Side-chain swaps in a minibinder against the nitrite reductase small subunit

Our target was the small subunit of nitrite reductase (NADH) from Actinomycetota.

Target sequence: MTAIADPTWTLVGRVEDVPMLEGRTTAVDGRRIAIFRLPDGLAAIDAHCPHAAGPLADGIVADSCVTCPLHGRRFDLTTGLALNGDEAVAVHEIREEDGALWVRLA

Starting binder: QAARDARTITLAQLLRKLRKAIEKMVEYGIVDEEYVDGYLADNLDLFPELGLTARQKRRIVRAGRAYFREQARLQ

In silico complex, binder last:
């Protein structure tokens, strides 16, 4: 029970509400965060592409990357680095405990 | 059952996400239909395991462009 006992973690939802290979936007301490459910785990990044503030949670997920719907910038969900540019998004910690999703800002 | 489809999207899921992306493009003021066509084509090419033929991809792109026009008209 590490996340519920540690105030640096924020409850952001339940894993059952995030379909596989999909993203959801949430807020943690006033910061917009996109969370993703992947075959091998969970990912959390800033919700908006730095180029034009594109909504990354609505992007196509493939190969542990997400493609921004506005200008096609593709970000690695593990590193936050763009594959087709020099942009980056912050990667945050995400954890599932008993079906609950917790995020801690990096 | 193996870890099949661990990185695989279904066609239905992909089409739903592409439609959502088009809705976001309209919401954010994108007006360039050629960009829409390219986005759709590029993202269909990410999933060769779906077995889509070039003809099927072109039909999807045309349907997506039509959806873009309809969404833009409703704004």
């Amino acid at each position: 029970m590490t996340a519920i006992a540690d105030p640096t973690w924020t409850l952001v939802g339940r894993v059952e509400d995030v379909p596989m290979l999909e993203g959801r936007t949430t807020a943690v301490d006033g910061r917009r965060i996109a969370i993703f459910r992947l075959p091998d785990g969970l990912a959390a990044i800033d919700a908006h592409c730095p180029h034009a503030a594109g909504p990354l949670a609505d992007g196509i997920v493939a190969d542990s990357c997400v493609t921004c719907p506005l200008h096609g910038r593709r970000f690695d969900l593990t590193t936050g680095l763009a594959l087709n540019g020099d942009e980056a998004v912050a990667v945050h910690e995400i954890r599932e405990e008993d079906g609950a999703l917790w995020v801690r800002l990096a | 059952q193996a870890a099949r489809d661990a990185r695989t999207i279904t066609l239905a899921q992909l089409l739903r996400k592409l439609r959502k992306a088009i809705e976001k493009m309209v919401e954010y003021g994108i007006v360039d239909e050629e960009y829409v066509d390219g986005y759709l084509a590029d993202n269909l090419d990410l999933f060769p395991e779906l077995g889509l033929t070039a003809r099927q991809k072109r039909r999807i792109v045309r349907a997506g462009r039509a959806y873009f026009r309809e969404q833009a008209r409703l704004q």

All structures here were computed, and all effects on binding were predicted from them rather than measured.

The first round changed the binder's tyrosine 28 to phenylalanine, in helix 1. Predicted binding was unchanged. Either ring rested against the target's Pro55 and Leu70, so the hydroxyl seemed dispensable. The starting design remained the reference, our best design so far and the basis for the next swap.

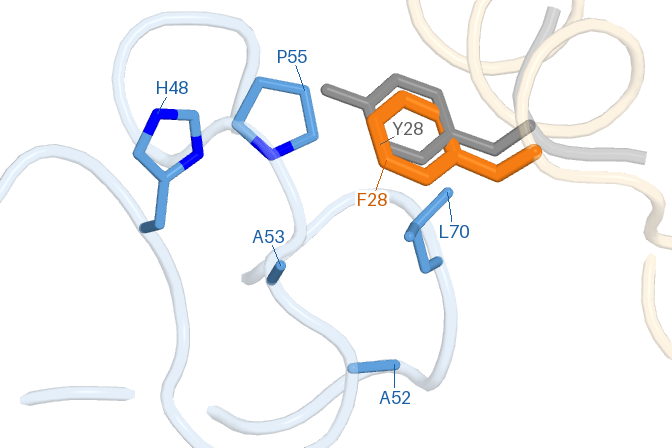
Tyrosine 28 (gray) to phenylalanine (orange), with target residues including Pro55 and Leu70 in blue. The close-ups each come from a single predicted structure, whose polar contacts are dashed; a bond that most other predictions lack is treated as absent in the text.

Round two changed glutamine 13 to arginine, also in helix 1, and the design ranked higher. Arginine kept the hydrogen bond to the backbone of target Met20 and added a salt bridge to Glu22, a plausible source of the gain. Elsewhere, binder Arg4 engaged the target's Glu16, Pro19 and Met20, while binder Tyr35 let go of target Leu70 and Gly72. This became the reference.

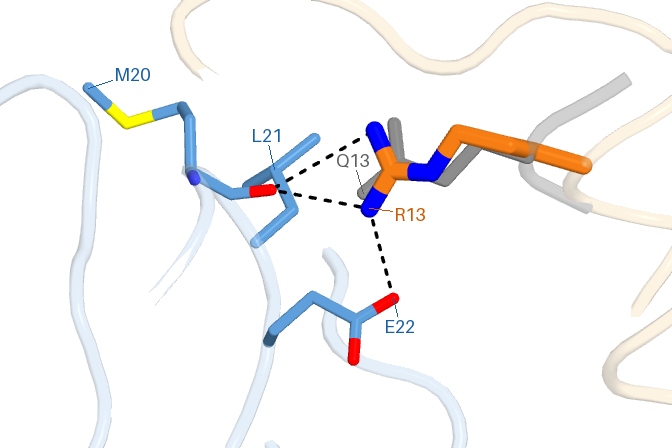
Glutamine 13 to arginine, beside target Met20, Leu21 and Glu22.

Next came phenylalanine 47 to isoleucine, in a binder loop. The predicted effect was strongly negative. The ring had lain against the target's Ile60 and Ala62, and the variant could not be placed reliably on the target. Perhaps a smaller, branched side chain could not cover that nonpolar patch. Phe47 stayed.

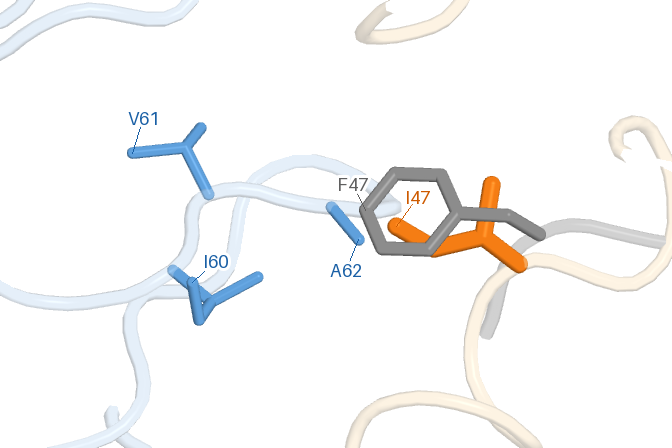
Phenylalanine 47 to isoleucine, near target Ile60, Val61 and Ala62.

Round four combined methionine 25 to glutamine in helix 1 with tyrosine 35 to glutamate and asparagine 43 to glutamine in helix 2. The design far outperformed the reference in silico. Gln25 preserved methionine's contact with target Leu70, and its amide added hydrogen bonds to the backbone of Pro69 and Leu70. Glu35 only grazed target His71, where tyrosine had packed. Gln43 stayed against target Ile60 and also reached Thr67, hydrogen bonding to it. The new polar contacts may have helped, but no swap was isolated. All three went forward.

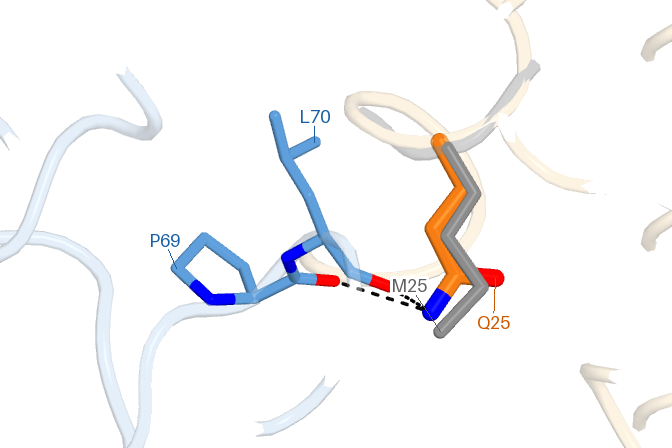
Methionine 25 to glutamine, with target Pro69 and Leu70.

Round five changed arginine 4 to lysine and isoleucine 9 to leucine, in the binder's opening loop. The ranking hardly moved. Lys4 gave up arginine's hold on target Glu16 and Pro19 and merely brushed Met20, and binder Arg7 lost its hydrogen bond to target Pro39. However, Leu9 settled against target Leu21, and binder Ile30 against target Leu70. Gains and losses may have cancelled, and neither swap was kept.

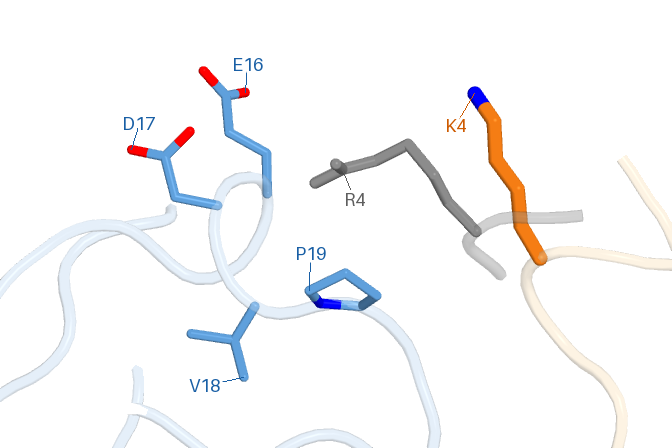
Arginine 4 to lysine, alongside target Glu16 through Pro19.

In round six, helix 2 received tyrosine 39 to phenylalanine and glutamine 43 back to asparagine. Predicted binding was improved. Phe39 covered the target's Pro69 and Gly72 just as tyrosine had, while Asn43 kept target Ile60 but lost Thr67. Binder Ile30 gained contact with target Leu70, and binder Lys24 left target Pro55. A less polar ring may have suited this surface, though the contacts gave no clear explanation. The Thr67 hydrogen bond was apparently not essential. This design became the reference.

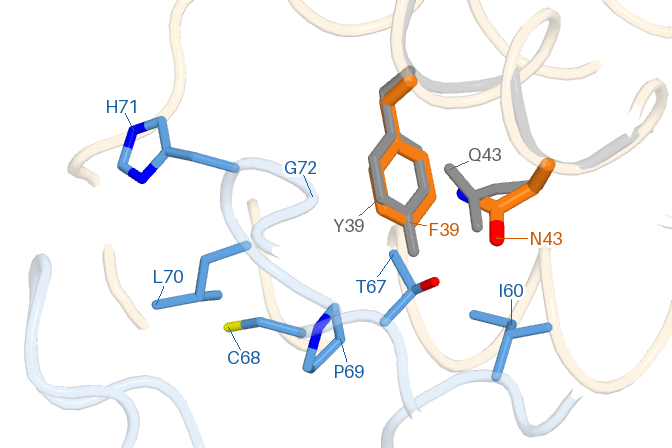
Tyrosine 39 to phenylalanine and glutamine 43 to asparagine, with target Ile60 and Thr67 through Gly72.

Round seven took arginine 16 to glutamine, in helix 1, with a neutral predicted effect. Although Arg16 had formed a salt bridge with target Glu22 in the starting design, it scarcely reached that residue in the reference. Glutamine made no lasting contact, so there was probably little to lose. The reference stood.

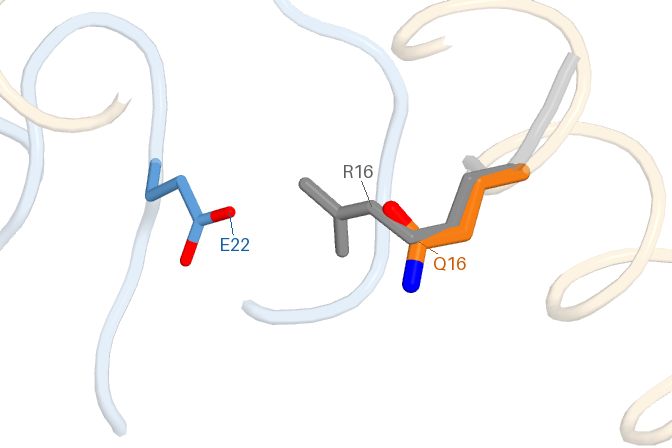
Arginine 16 to glutamine, near target Glu22.

Round eight brought arginine 7 to histidine and valine 31 to alanine, both in loops, together with phenylalanine 39 to leucine. The design ranked far lower. His7 touched the target's Met20 and Pro39 but lacked arginine's hydrogen bond to the Pro39 backbone. Ala31 lost valine's packing against target Leu70 and His71, and Leu39 shifted from target Pro69 and Gly72 to His71. Binder Arg4 also released target Pro19 and Met20. The smaller side chains probably covered the surface less well, though their separate effects were unknown. None was retained.

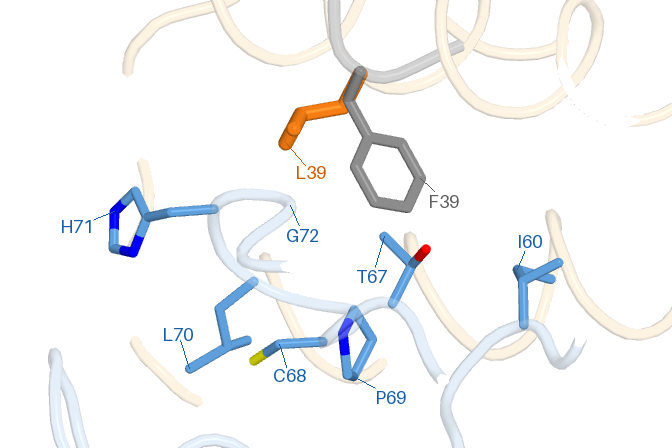
Phenylalanine 39 to leucine, with target residues including Pro69, His71 and Gly72.

Round nine changed arginine 13 to glutamine, valine 31 to arginine and phenylalanine 39 to tyrosine. Together they were predicted to impair binding greatly. Gln13 offered target Glu22 a hydrogen bond in place of a salt bridge, although binder Lys17 now paired with that charge. Arg31 found no stable partner where valine had met target Leu70 and His71, while Tyr39 kept the ring's contacts. Binder Arg4 again lost its hold. Putting a long, charged residue at a packing position may have contributed, and the set was discarded.

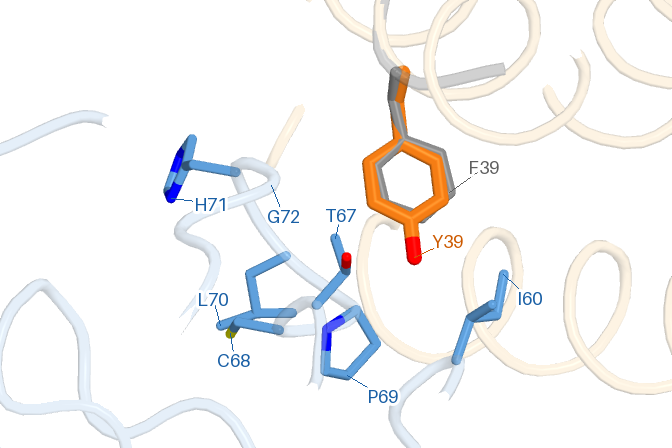
Phenylalanine 39 to tyrosine, with target residues including Pro69 and Gly72.

Round ten combined valine 31 to alanine, glutamate 35 to aspartate and asparagine 43 to glutamine. This variant underperformed in silico. Ala31 again lost target Leu70 and His71, Asp35 made no persistent contact, and binder Ile30 lost its backbone hydrogen bond to target His71. Gln43 recovered the bond to target Thr67 but left Ile60. That trade apparently could not offset a looser loop between the binder's helices, and the reference stayed.

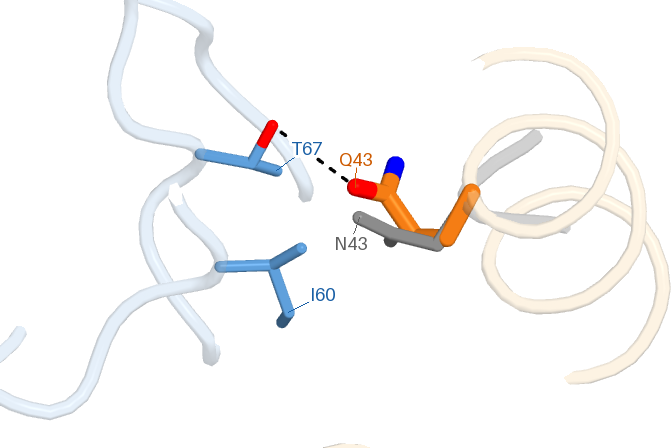
Asparagine 43 to glutamine, beside target Ile60 and Thr67.

In round eleven, the swaps were phenylalanine 39 to leucine and leucine 46 to glycine, both in helix 2. Predicted binding was sharply reduced. Phe39 had covered target Pro69 and Gly72, and Leu46 had met target Ala62 and Arg74. No trustworthy arrangement emerged for the variant. Glycine removes the side chain and tends to destabilize helices, so both packing and shape may have suffered. Neither swap went forward.

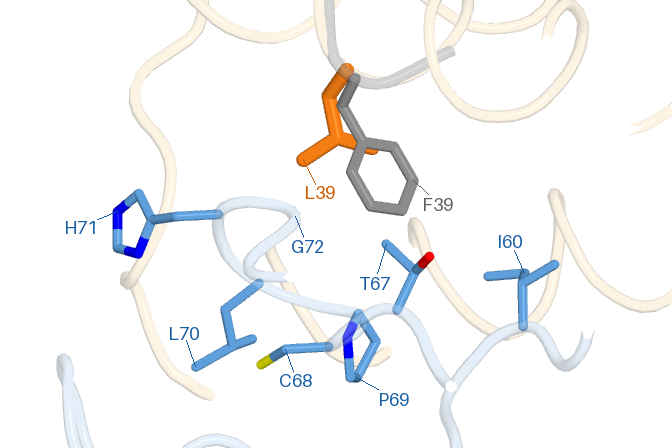
Phenylalanine 39 to leucine, overlaid on the reference pose near target Pro69 and Gly72.

Round twelve changed lysine 24 to isoleucine, in helix 1, and the design ranked about level with the reference. Lysine's salt bridge to target Asp58 gave way to packing against Pro55, Asp58 and Pro69, while binder Ile30 slipped off target Leu70. Nonpolar contact seemed able to stand in for the charge pair, but without a gain, Lys24 stayed.

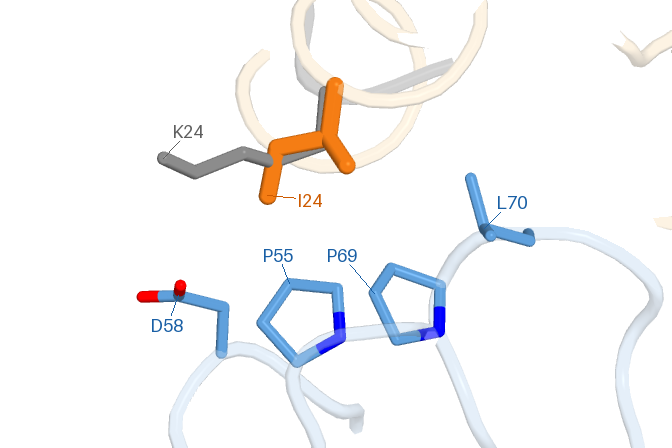
Lysine 24 to isoleucine, with target Pro55, Asp58, Pro69 and Leu70.

Round thirteen paired arginine 7 to lysine with glutamine 25 to alanine. The predicted effect was large and negative. Arg7 had hydrogen bonded to the target backbone at Pro39, and Gln25 at Pro69 and Leu70. Alanine's side chain cannot make such bonds, and lysine has less reach than arginine. Either might have mattered, but the variant's placement was too uncertain to tell. Both swaps were dropped.

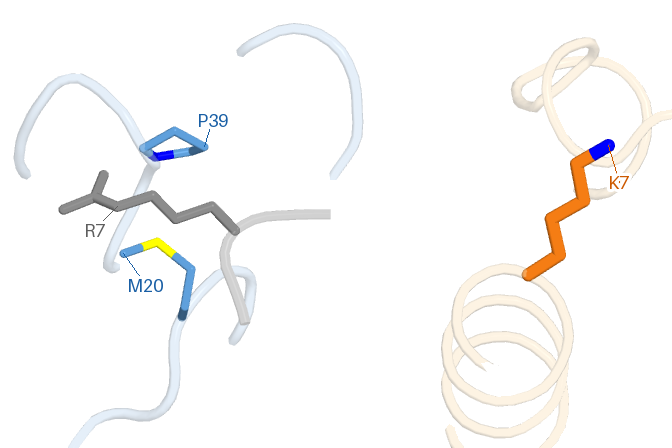
Arginine 7 to lysine, overlaid on the reference pose beside target Met20 and Pro39.

Round fourteen made a single swap, valine 31 to isoleucine. The design ranked far below the reference and was set aside. Isoleucine kept target His71 but lost Leu70, and binder Arg4 came away from target Pro19 and Met20. New contacts from binder Lys17 and Lys24 to target Gly59 and Pro55 did not appear to compensate. So large an effect from one extra carbon suggested that this loop needed a precise fit.

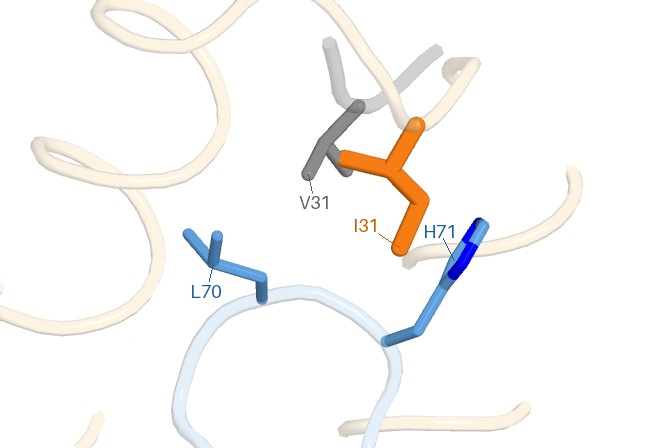
Valine 31 to isoleucine, next to target Leu70 and His71.

Round fifteen changed alanine 21 to valine, glutamine 25 to tyrosine and glutamate 35 to glutamine. The variant underperformed by a wide margin in silico. In helix 1, Ala21 had sat against target Pro69, with Gln25 bonded to the backbone there and at Leu70. Glu35 had only skimmed target His71. Bulkier residues may have crowded that target loop, though there was no dependable model of the complex to check. The reference held.

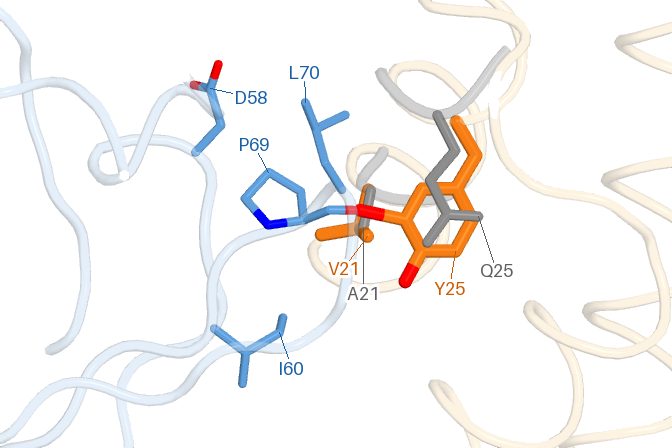
Glutamine 25 to tyrosine and alanine 21 to valine, overlaid on the reference pose with target Asp58, Ile60, Pro69 and Leu70.

Round sixteen took glutamate 35 to proline, and predicted binding was reduced. Glutamate had little direct contact to lose, and proline made none consistently. Nearby, however, binder Val31 lost target Leu70 and His71, and binder Ile30 lost its backbone bond to His71. Proline restricts the backbone and may have distorted helix 2 and the preceding loop. It was not kept.

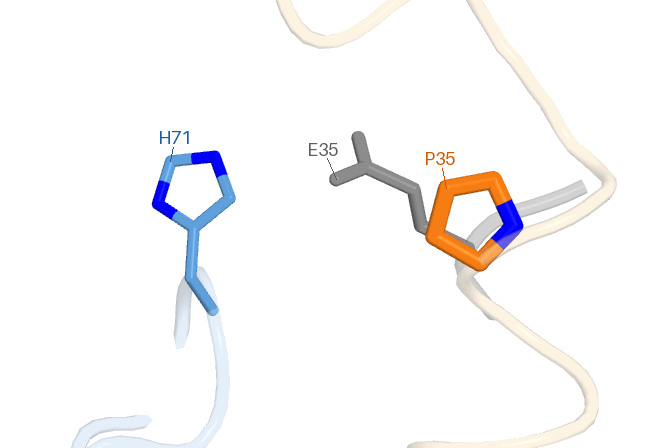
Glutamate 35 to proline, near target His71.

The best design overall was therefore the one from round six. It carried Arg13, Gln25, Glu35 and Phe39, ranked far higher than the start, and had a confidently predicted interface.

Final binder: QAARDARTITLARLLRKLRKAIEKQVEYGIVDEEEVDGFLADNLDLFPELGLTARQKRRIVRAGRAYFREQARLQ

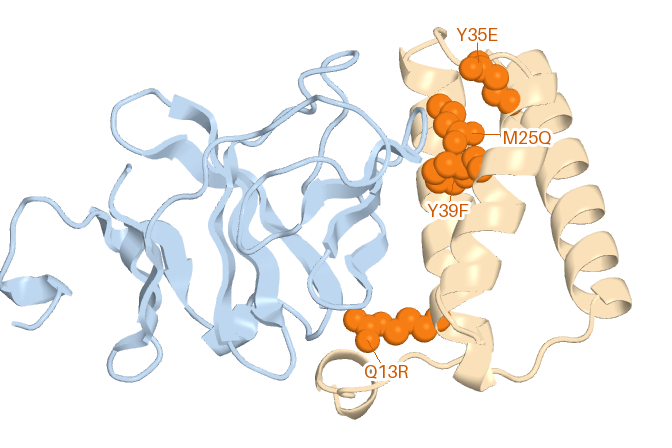
The final complex, with the target pale blue, the binder pale orange and the side chains that differ from the start as orange spheres.

So what did this target want from a binder? The predictions favored a close fit around its loop from Pro69 to Gly72. On the binder, that meant a small Ala21, a hydrogen-bonding amide at Gln25, aromatic rings at 28 and 39, Ile30, and specifically valine at 31. They also favored hydrophobic cover for target Ile60 and Ala62, supplied by binder Leu18, Leu46 and the ring of Phe47. Binder Arg13 provided a positive charge for target Glu22, while binder Arg4 and Arg7 held the target around Met20 and Pro39.

Binder positions 16, 24 and 28 tolerated the swaps tried. The predictions disfavored isoleucine at 31 or 47 and proline at 35. With less certainty, because those swaps came in groups, they also argued against alanine or arginine at 31, losing the ring at 39 or the amide at 25, adding bulk at 21, replacing Arg7, and putting glycine at 46.